Side-chain replacements in a minibinder against a Variovorax SMI1/KNR4 family protein

The target was an SMI1/KNR4 family protein from Variovorax.

Target sequence: MQIIVSSLEDVGFLRADVADAAAGLTRLGIATDSQMGSFYLRYDGPLSSENTGFVLLDVAGARPQESIEASTALVRRKFGWPERYVVLTSFLGGGVMVYDISTEQVYGVDFEGGDALLKNGQLEPRYPSFLEFLRFFFGDASAIV

Starting binder sequence: QAFVFKANQPVEELTLEQLEAFAKALSLQTGNPDPLAEFKAAKAAGASLEELRELMRKIVEEVEGYLESLLKRIFGLN

This is the structural model for those sequences.
């Protein structure tokens, strides 16, 4: 599977160190041919857009609280979330976007009860797939499979 | 089409248009209109590109402090 985001095809957004990203995805249990894996093997985070109030994190980063791995570890320790859930975005705004490894669905989770709803399987996904979340985040994103 | 940029890109590497988009993104991320409003006011007052970059570095520092406070609140560090 290949995901192409036209606004990210400039050299500054393309991932130079694929091995580092692949290792991070493996530690998280994310398949390299999944939508999330395919995206992060091609594009280098962290990313912001003027379209949203989210920072889309990189998988492994120099600053632990600003990476998907480190953010996921914090919520797992604090909230006891199942390992299928990983955090995609920074904690700015008091909530996060969460990727489900098993379904590729994306949840919007506030920390005023949404964390418990997610843990208990009671929260509905906000996006049916990681690709649909990317279309929201970038506003004009496209994918080629 | 919204501007996309690297969230960790040094302020020195951003164009004027990217700086304004970044200020807007920071306002959205924090729910605080001040980053964008302060940037626009400085731009309207004729601030140079270097002055706008200095303003953005200050704004980023303030947002980082806000994030630190938010993490303390959510994760019970206080």
């Amino acid at each position: 599977m290949q995901i192409i985001v036209s606004s990210l095809e400039d050299v500054g957004f393309l991932r130079a160190d694929v091995a580092d990203a692949a290792a991070g995805l493996t530690r998280l249990g994310i398949a390299t041919d999944s939508q999330m894996g395919s995206f992060y093997l091609r594009y280098d985070g962290p990313l912001s857009s003027e379209n949203t109030g989210f920072v889309l994190l990189d998988v492994a980063g120099a600053r632990p609280q600003e990476s998907i791995e480190a953010s996921t570890a914090l919520v797992r320790r604090k909230f006891g979330w199942p390992e299928r859930y990983v955090v995609l975005t920074s904690f700015l705004g008091g909530g996060v976007m969460v990727y489900d490894i098993s379904t590729e669905q994306v949840y919007g989770v506030d920390f005023e009860g949404g964390d418990a709803l997610l843990k208990n399987g009671q929260l509905e996904p906000r996006y049916p797939s990681f690709l649909e979340f990317l279309r929201f985040f970038f506003g004009d994103a496209s994918a080629i499979v | 089409q919204a501007f996309v940029f690297k969230a960790n890109q040094p302020v020195e590497e951003l164009t004027l248009e990217q700086l304004e988009a970044f200020a807007k993104a920071l306002s959205l991320q924090t729910g605080n209109p001040d980053p964008l409003a302060e940037f626009k006011a400085a731009k309207a007052a004729g601030a140079s590109l270097e002055e706008l970059r200095e303003l953005m570095r200050k704004i980023v520092e303030e947002v980082e402090g806000y994030l630190e406070s938010l993490l303390k609140r959510i994760f019970g560090l206080n």

All structures and effects on binding described here were computed by a structure prediction model, and are plausible estimates rather than measurements.

The first candidate carried Tyr66→His in helix 3 and ranked worse than the parent, meaning the best design so far, here the starting binder. Tyr66 had rested against target Leu92, whereas histidine made no steady contact, perhaps because the smaller, more polar ring suited that nonpolar side chain less well. A backbone hydrogen bond between binder Gln29 and target Gly93 also disappeared.

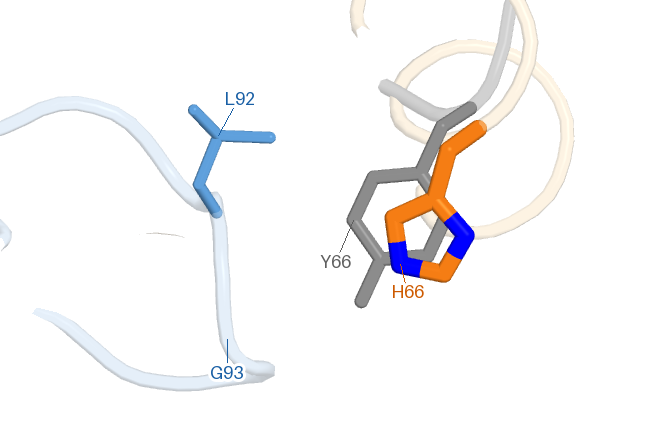
Tyr66→His beside target Leu92 and Gly93, with the old side chain in gray, the new one in orange and target residues in blue. Throughout, dashed lines are the polar contacts of just the one model drawn; the description keeps to bonds found in a majority of the models.

Tyr66→Leu, at the same position, ranked about level with the parent and was not kept. Leucine only grazed target Leu92, suggesting that nonpolar character mattered more here than an aromatic ring. The bond from binder Gln29 to target Gly93 was again lost, so its loss alone was unlikely to explain the histidine result.

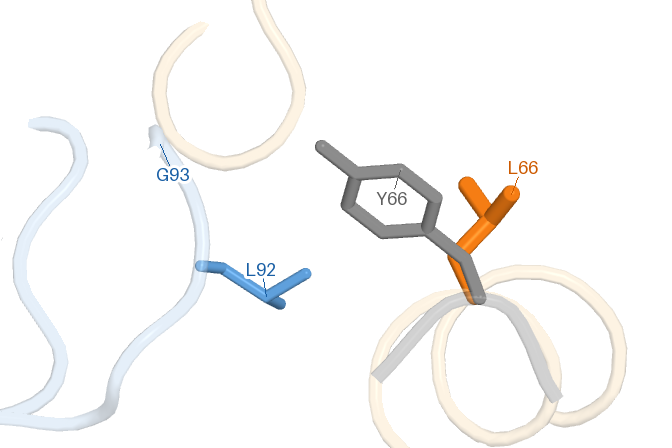
Tyr66→Leu beside target Leu92 and Gly93.

Lys6→Met, in the binder's strand, gave a far poorer predicted binder. Lys6 had lain against target Phe13 and Gly45 and formed a salt bridge with target Asp44, and without it the model could not place the binder reliably. Methionine offers a similarly long side chain but no charge, so the missing salt bridge was the likeliest cause.

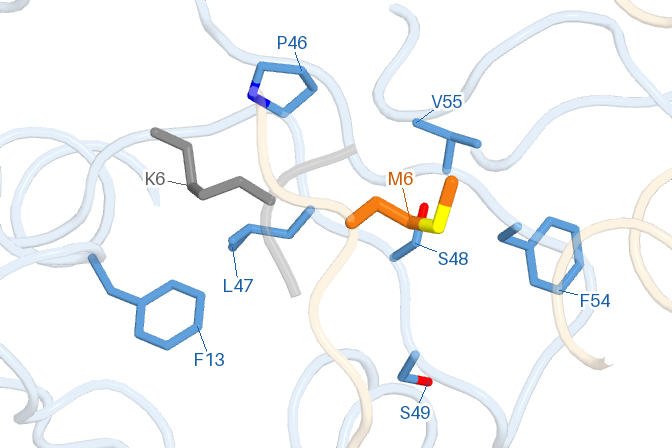
Lys6→Met overlaid on the parent's pose, with target Phe13, Pro46, Leu47 and Ser48.

With Asn8→Glu + Gln29→Phe, the design was much less likely to bind, by the model. In the parent, loop residue Asn8 touched target Pro46, while Gln29 in helix 1 met target Gly53, Val55 and Leu92. The candidate had no dependable binding mode. Either the added charge or the bulky ring could have been responsible.

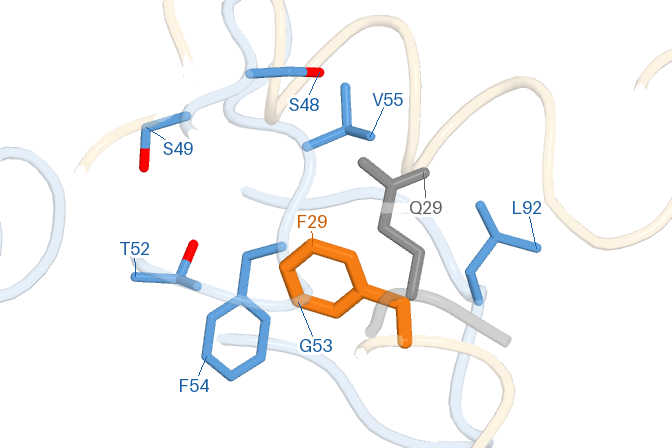
Gln29→Phe overlaid on the parent's pose, near target Thr52, Gly53, Val55 and Leu92.

Leu28→His, in helix 1, left the ranking essentially unchanged, and the parent was retained. Histidine preserved leucine's contact with target Thr52, reached target Asn51 and formed a hydrogen bond to the backbone of target Glu50. These gains may have been offset elsewhere, since binder Ala21 parted from target Glu50, binder Leu70 parted from target Leu92, and binder Gln29 lost its bond to target Gly93.

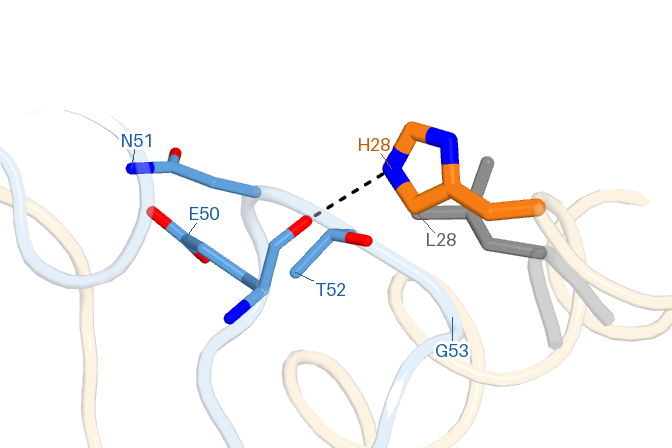
Leu28→His next to target Glu50, Asn51, Thr52 and Gly53.

The pair Gln29→Glu + Phe75→Leu underperformed in silico. Binder Phe75, at the end of helix 3, had nestled in a largely hydrophobic patch made of target Leu74, Val75, Lys78, Phe79 and Phe91. Leucine may have filled it less completely, while glutamate at position 29 would have put a charge near target Val55 and Leu92. The modelled complex was too uncertain to support either explanation.

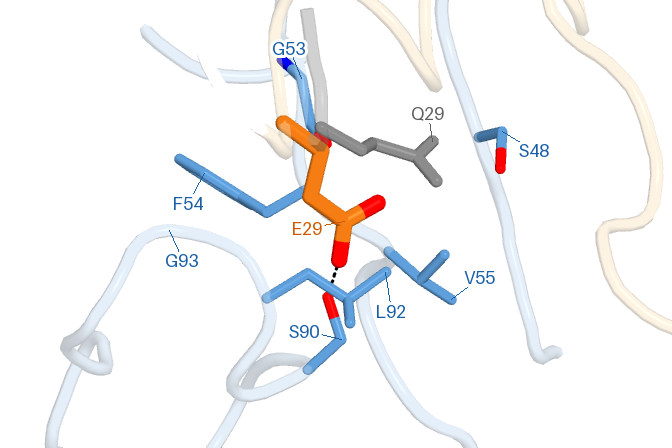
Gln29→Glu among target Ser48, Gly53, Val55, Leu92 and Gly93.

Phe5→Tyr + Lys6→Gly changed adjacent strand residues and ranked far worse. Phe5 had paired its backbone with target Ser48 and packed against target Ser48 and Ser49, but no clear placement emerged for the candidate. Glycine removed the charge that had met target Asp44 and probably loosened the strand, although harm from the tyrosine hydroxyl could not be excluded.

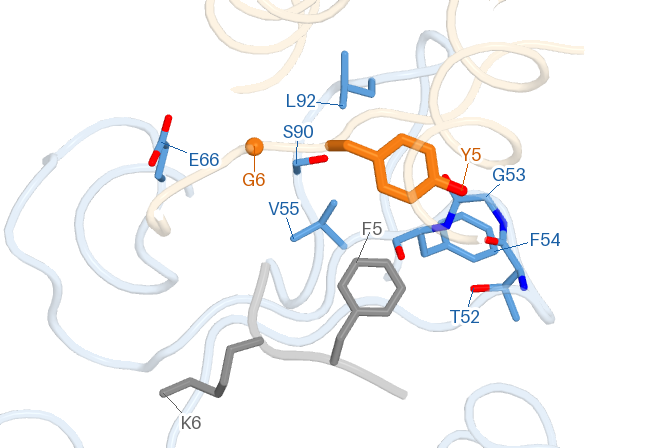
Phe5→Tyr + Lys6→Gly superimposed on the parent's pose, with target Thr52, Phe54, Val55 and Leu92.

Lys6→Ala + Leu71→Lys was expected to hurt binding severely. Alanine could not supply the salt bridge to target Asp44, and lysine put a charge into helix 3 where Leu71 had leaned on target Gln65 and Phe91. The model found no convincing arrangement. This agreed with the earlier losses of Lys6, but left the separate effect of Lys71 unknown.

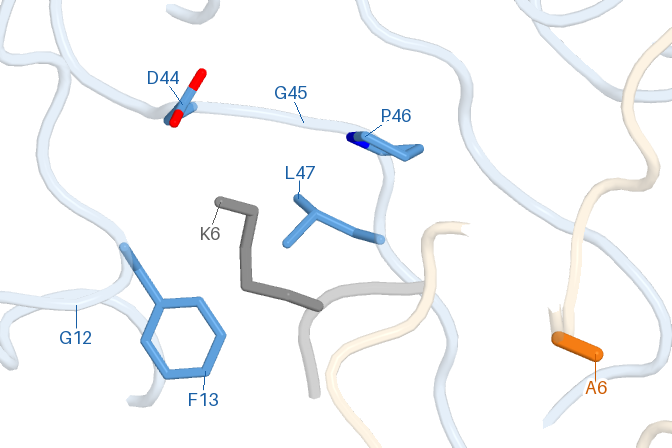
Lys6→Ala superimposed on the parent's pose, near target Phe13, Asp44 and Gly45.

A single replacement in helix 3, Val63→Tyr, ranked far below the parent. The compact valine had sat against target Leu92, and with tyrosine the binder's position became uncertain. The much larger ring presumably did not fit between this helix and the target loop.

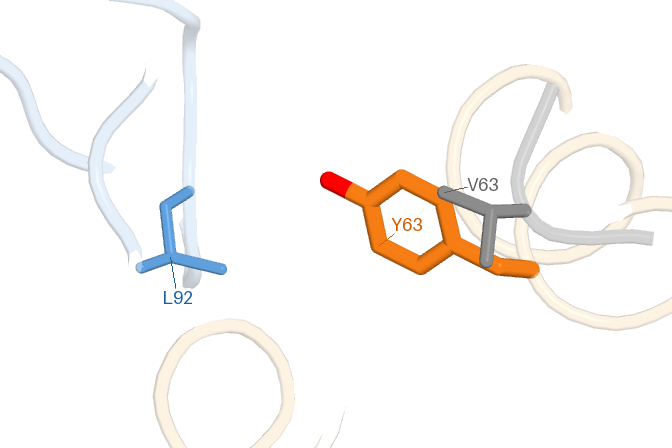
Val63→Tyr beside target Leu92.

Further along helix 3, Ile74→Met outperformed the parent in silico and was carried forward. Isoleucine had touched target Phe79 and Phe111, whereas methionine kept only Phe111, so the local contacts did not explain the gain. The flexible, unbranched side chain may have let the binder settle differently. Binder Lys6 now reached target Leu47, binder Gln29 formed a hydrogen bond with target Ser48, and binder Leu70 exchanged target Leu92 for Phe91, although some packing near the binder's N-terminus was lost.

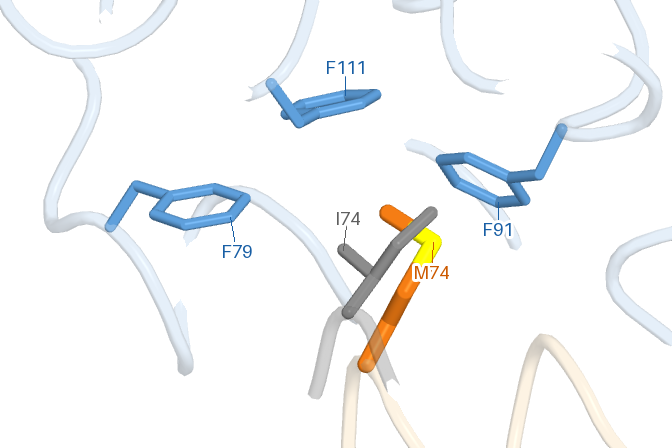
Ile74→Met with target Phe79, Phe91 and Phe111.

On the new Met74 parent, Ala2→Ser + Phe75→Arg produced a much poorer predicted binder. Ala2, in the N-terminal loop, had touched target Asn51, and Phe75 had still occupied its hydrophobic patch. The candidate could not be positioned with confidence. Arginine would be costly to bury there, especially beside the positive target Lys78, but its effect was not separated from that of the serine.

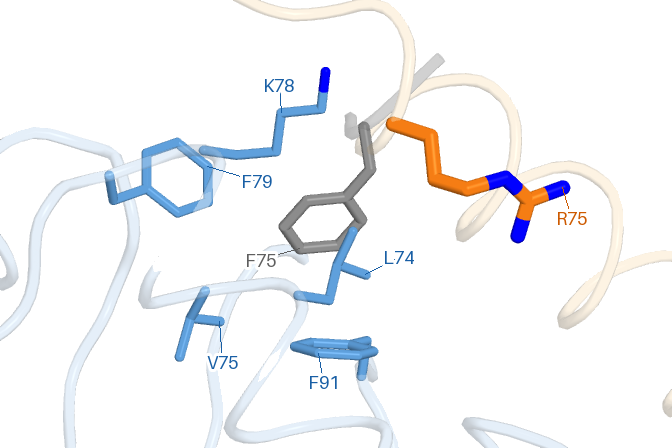
Phe75→Arg among target Leu74, Val75, Lys78, Phe79 and Phe91.

Phe3→Ile, in the N-terminal loop, made no appreciable difference to the ranking, so the parent stood. Isoleucine retained both the packing against target Glu50 and the hydrogen bonding to it. Because that bonding used the binder's main chain, the aromatic ring was probably dispensable. Smaller shifts included binder Ala7 gaining contact with target Leu47 and Val55, and binder Gln29 losing its bond to target Ser48.

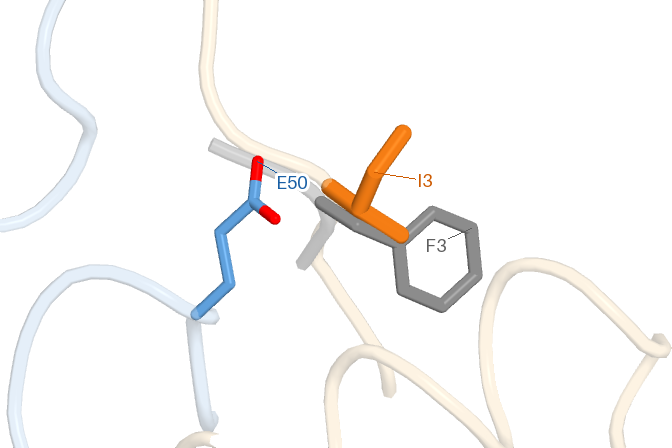
Phe3→Ile beside target Glu50.

The candidate with Lys24→Arg + Lys40→Gln, in helices 1 and 2, was less likely to bind, by the model. Arg24 formed a salt bridge with target Glu50, which lysine had only brushed, and position 40 had no steady target contact before or after. Meanwhile, binder Phe75 lost target Phe79 and binder Lys6 lost target Leu47. The cause of the decline was unclear, but an added salt bridge did not ensure a better rank.

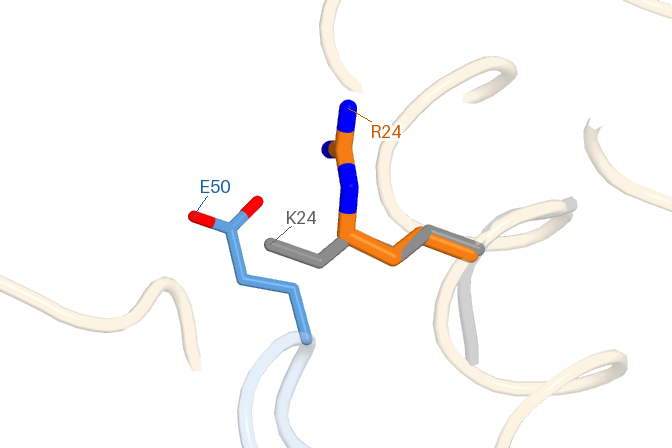
Lys24→Arg next to target Glu50.

Phe5→Gln + Leu67→Ala underperformed by a wide margin in silico. Phe5 had lain along target Ser48 and Ser49, and Leu67 in helix 3 had packed against target Gln65, Phe91 and Leu92. No reliable complex was obtained. Shortening the leucine may have left a hydrophobic gap, and glutamine may have supported the strand less well, but neither was tested alone.

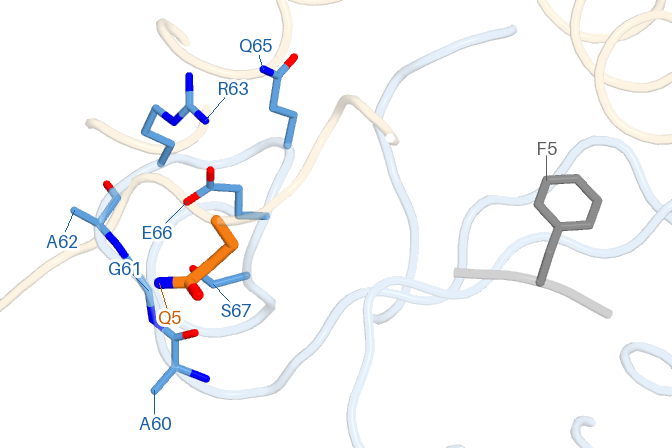
Phe5→Gln laid onto the parent's pose, with target Arg63, Gln65 and Glu66.

Phe3→Ile + Phe5→Val ranked better, and this candidate became the parent. Ile3 held the same contacts with target Glu50, while Val5 kept the backbone bond to target Ser48 but gave up phenylalanine's packing. Binder Gln1 now touched target Asp140, and binder Ala2 gained packing and a backbone hydrogen bond with target Phe138, although binder Gln29 lost its bonds to target Ser48 and Gly93. Since Ile3 alone had been neutral, the gain pointed to Val5, by itself or together with Ile3. Beta-branched residues favor extended backbones, which may have helped the N-terminus lie along the target.

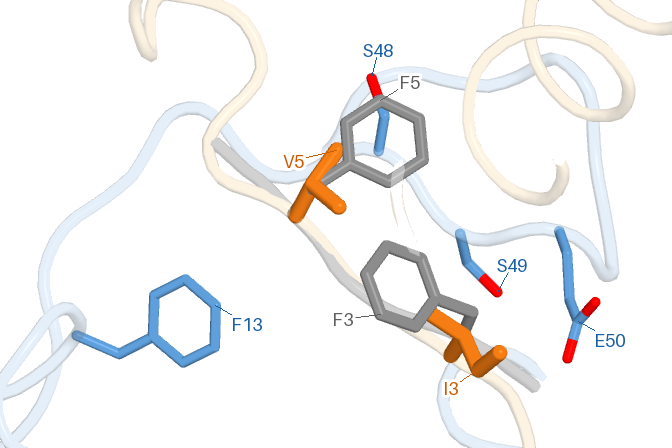
Phe3→Ile + Phe5→Val with target Phe13, Ser48, Ser49 and Glu50.

Against this parent, Ala25→Leu + Leu67→Phe was expected to hurt binding greatly. Ala25 in helix 1 had made only glancing contact with target Ser48, Ser49, Glu50, Thr52 and Gly53, as had Leu67 with target Gln65, Phe91 and Leu92. Enlarging both left the binder without a well-defined placement, suggesting that at least one site had less room than its light contacts implied.

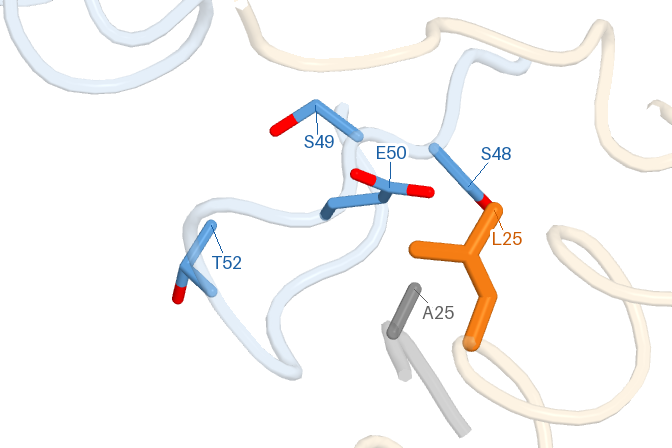
Ala25→Leu near target Ser48, Ser49, Glu50 and Thr52.

Ala2→Gln, in the N-terminal loop, yielded a poorer predicted binder. Glutamine kept alanine's packing on target Asn51 and Phe138 and added target Glu50 and Gly139, but the backbone hydrogen bond with Phe138 was gone. Binder Gln1 also lost target Asp140, and binder Val4 lost target Phe137. The longer side chain may have displaced the main chain, at a cost that the extra packing did not repay.

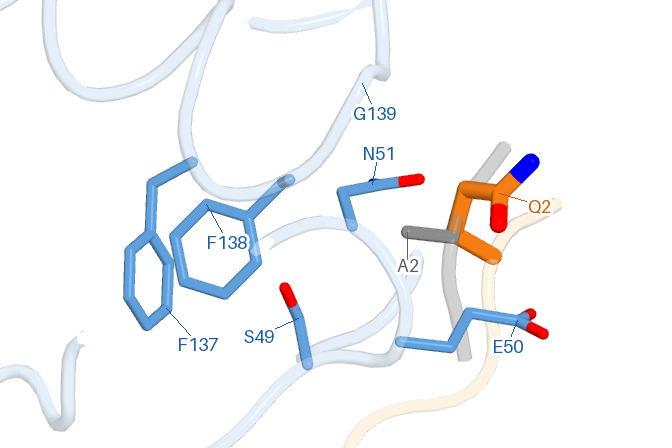
Ala2→Gln among target Glu50, Asn51, Phe138 and Gly139.

The best design overall carried Phe3→Ile + Phe5→Val + Ile74→Met. It ranked far better than the starting binder, and its interface was predicted with confidence.

Final binder sequence: QAIVVKANQPVEELTLEQLEAFAKALSLQTGNPDPLAEFKAAKAAGASLEELRELMRKIVEEVEGYLESLLKRMFGLN

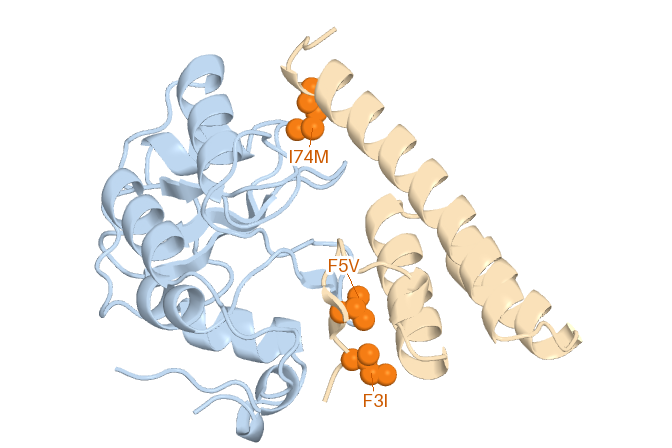
The whole final complex, with the target in pale blue, the binder in pale orange and side chains that differ from the start as orange spheres.

Taken together, the predictions favored a binder whose N-terminal segment ran alongside the target, with binder Ala2, Ile3, Val5 and Ala7 making backbone hydrogen bonds to target Phe138, Glu50, Ser48 and Pro46, respectively. Here the model preferred small alanine to glutamine at position 2, accepted phenylalanine or isoleucine at position 3, and favored valine at position 5 in the company of Ile3. Binder Val4 supplied nonpolar packing against target Leu47, Phe137 and Phe138. The clearest preference was for a positive lysine at position 6, opposite target Asp44, as every candidate lacking it ranked far worse.

In helix 3, the predictions favored hydrophobic side chains, with Leu70 against target Leu92, Leu71 against target Phe91, flexible Met74 against target Phe91 and Phe111, and aromatic Phe75 in the patch around target Val75 and Phe79. Single replacements argued against tyrosine at binder position 63 and histidine at position 66. Less certainly, because the evidence came from paired replacements, the model disfavored positive charges at binder positions 71 and 75, shrinking Phe75, resizing Leu67, enlarging Ala25, and bulk or negative charge at position 29. New polar contacts from helix 1 to target Glu50 came with no predicted advantage.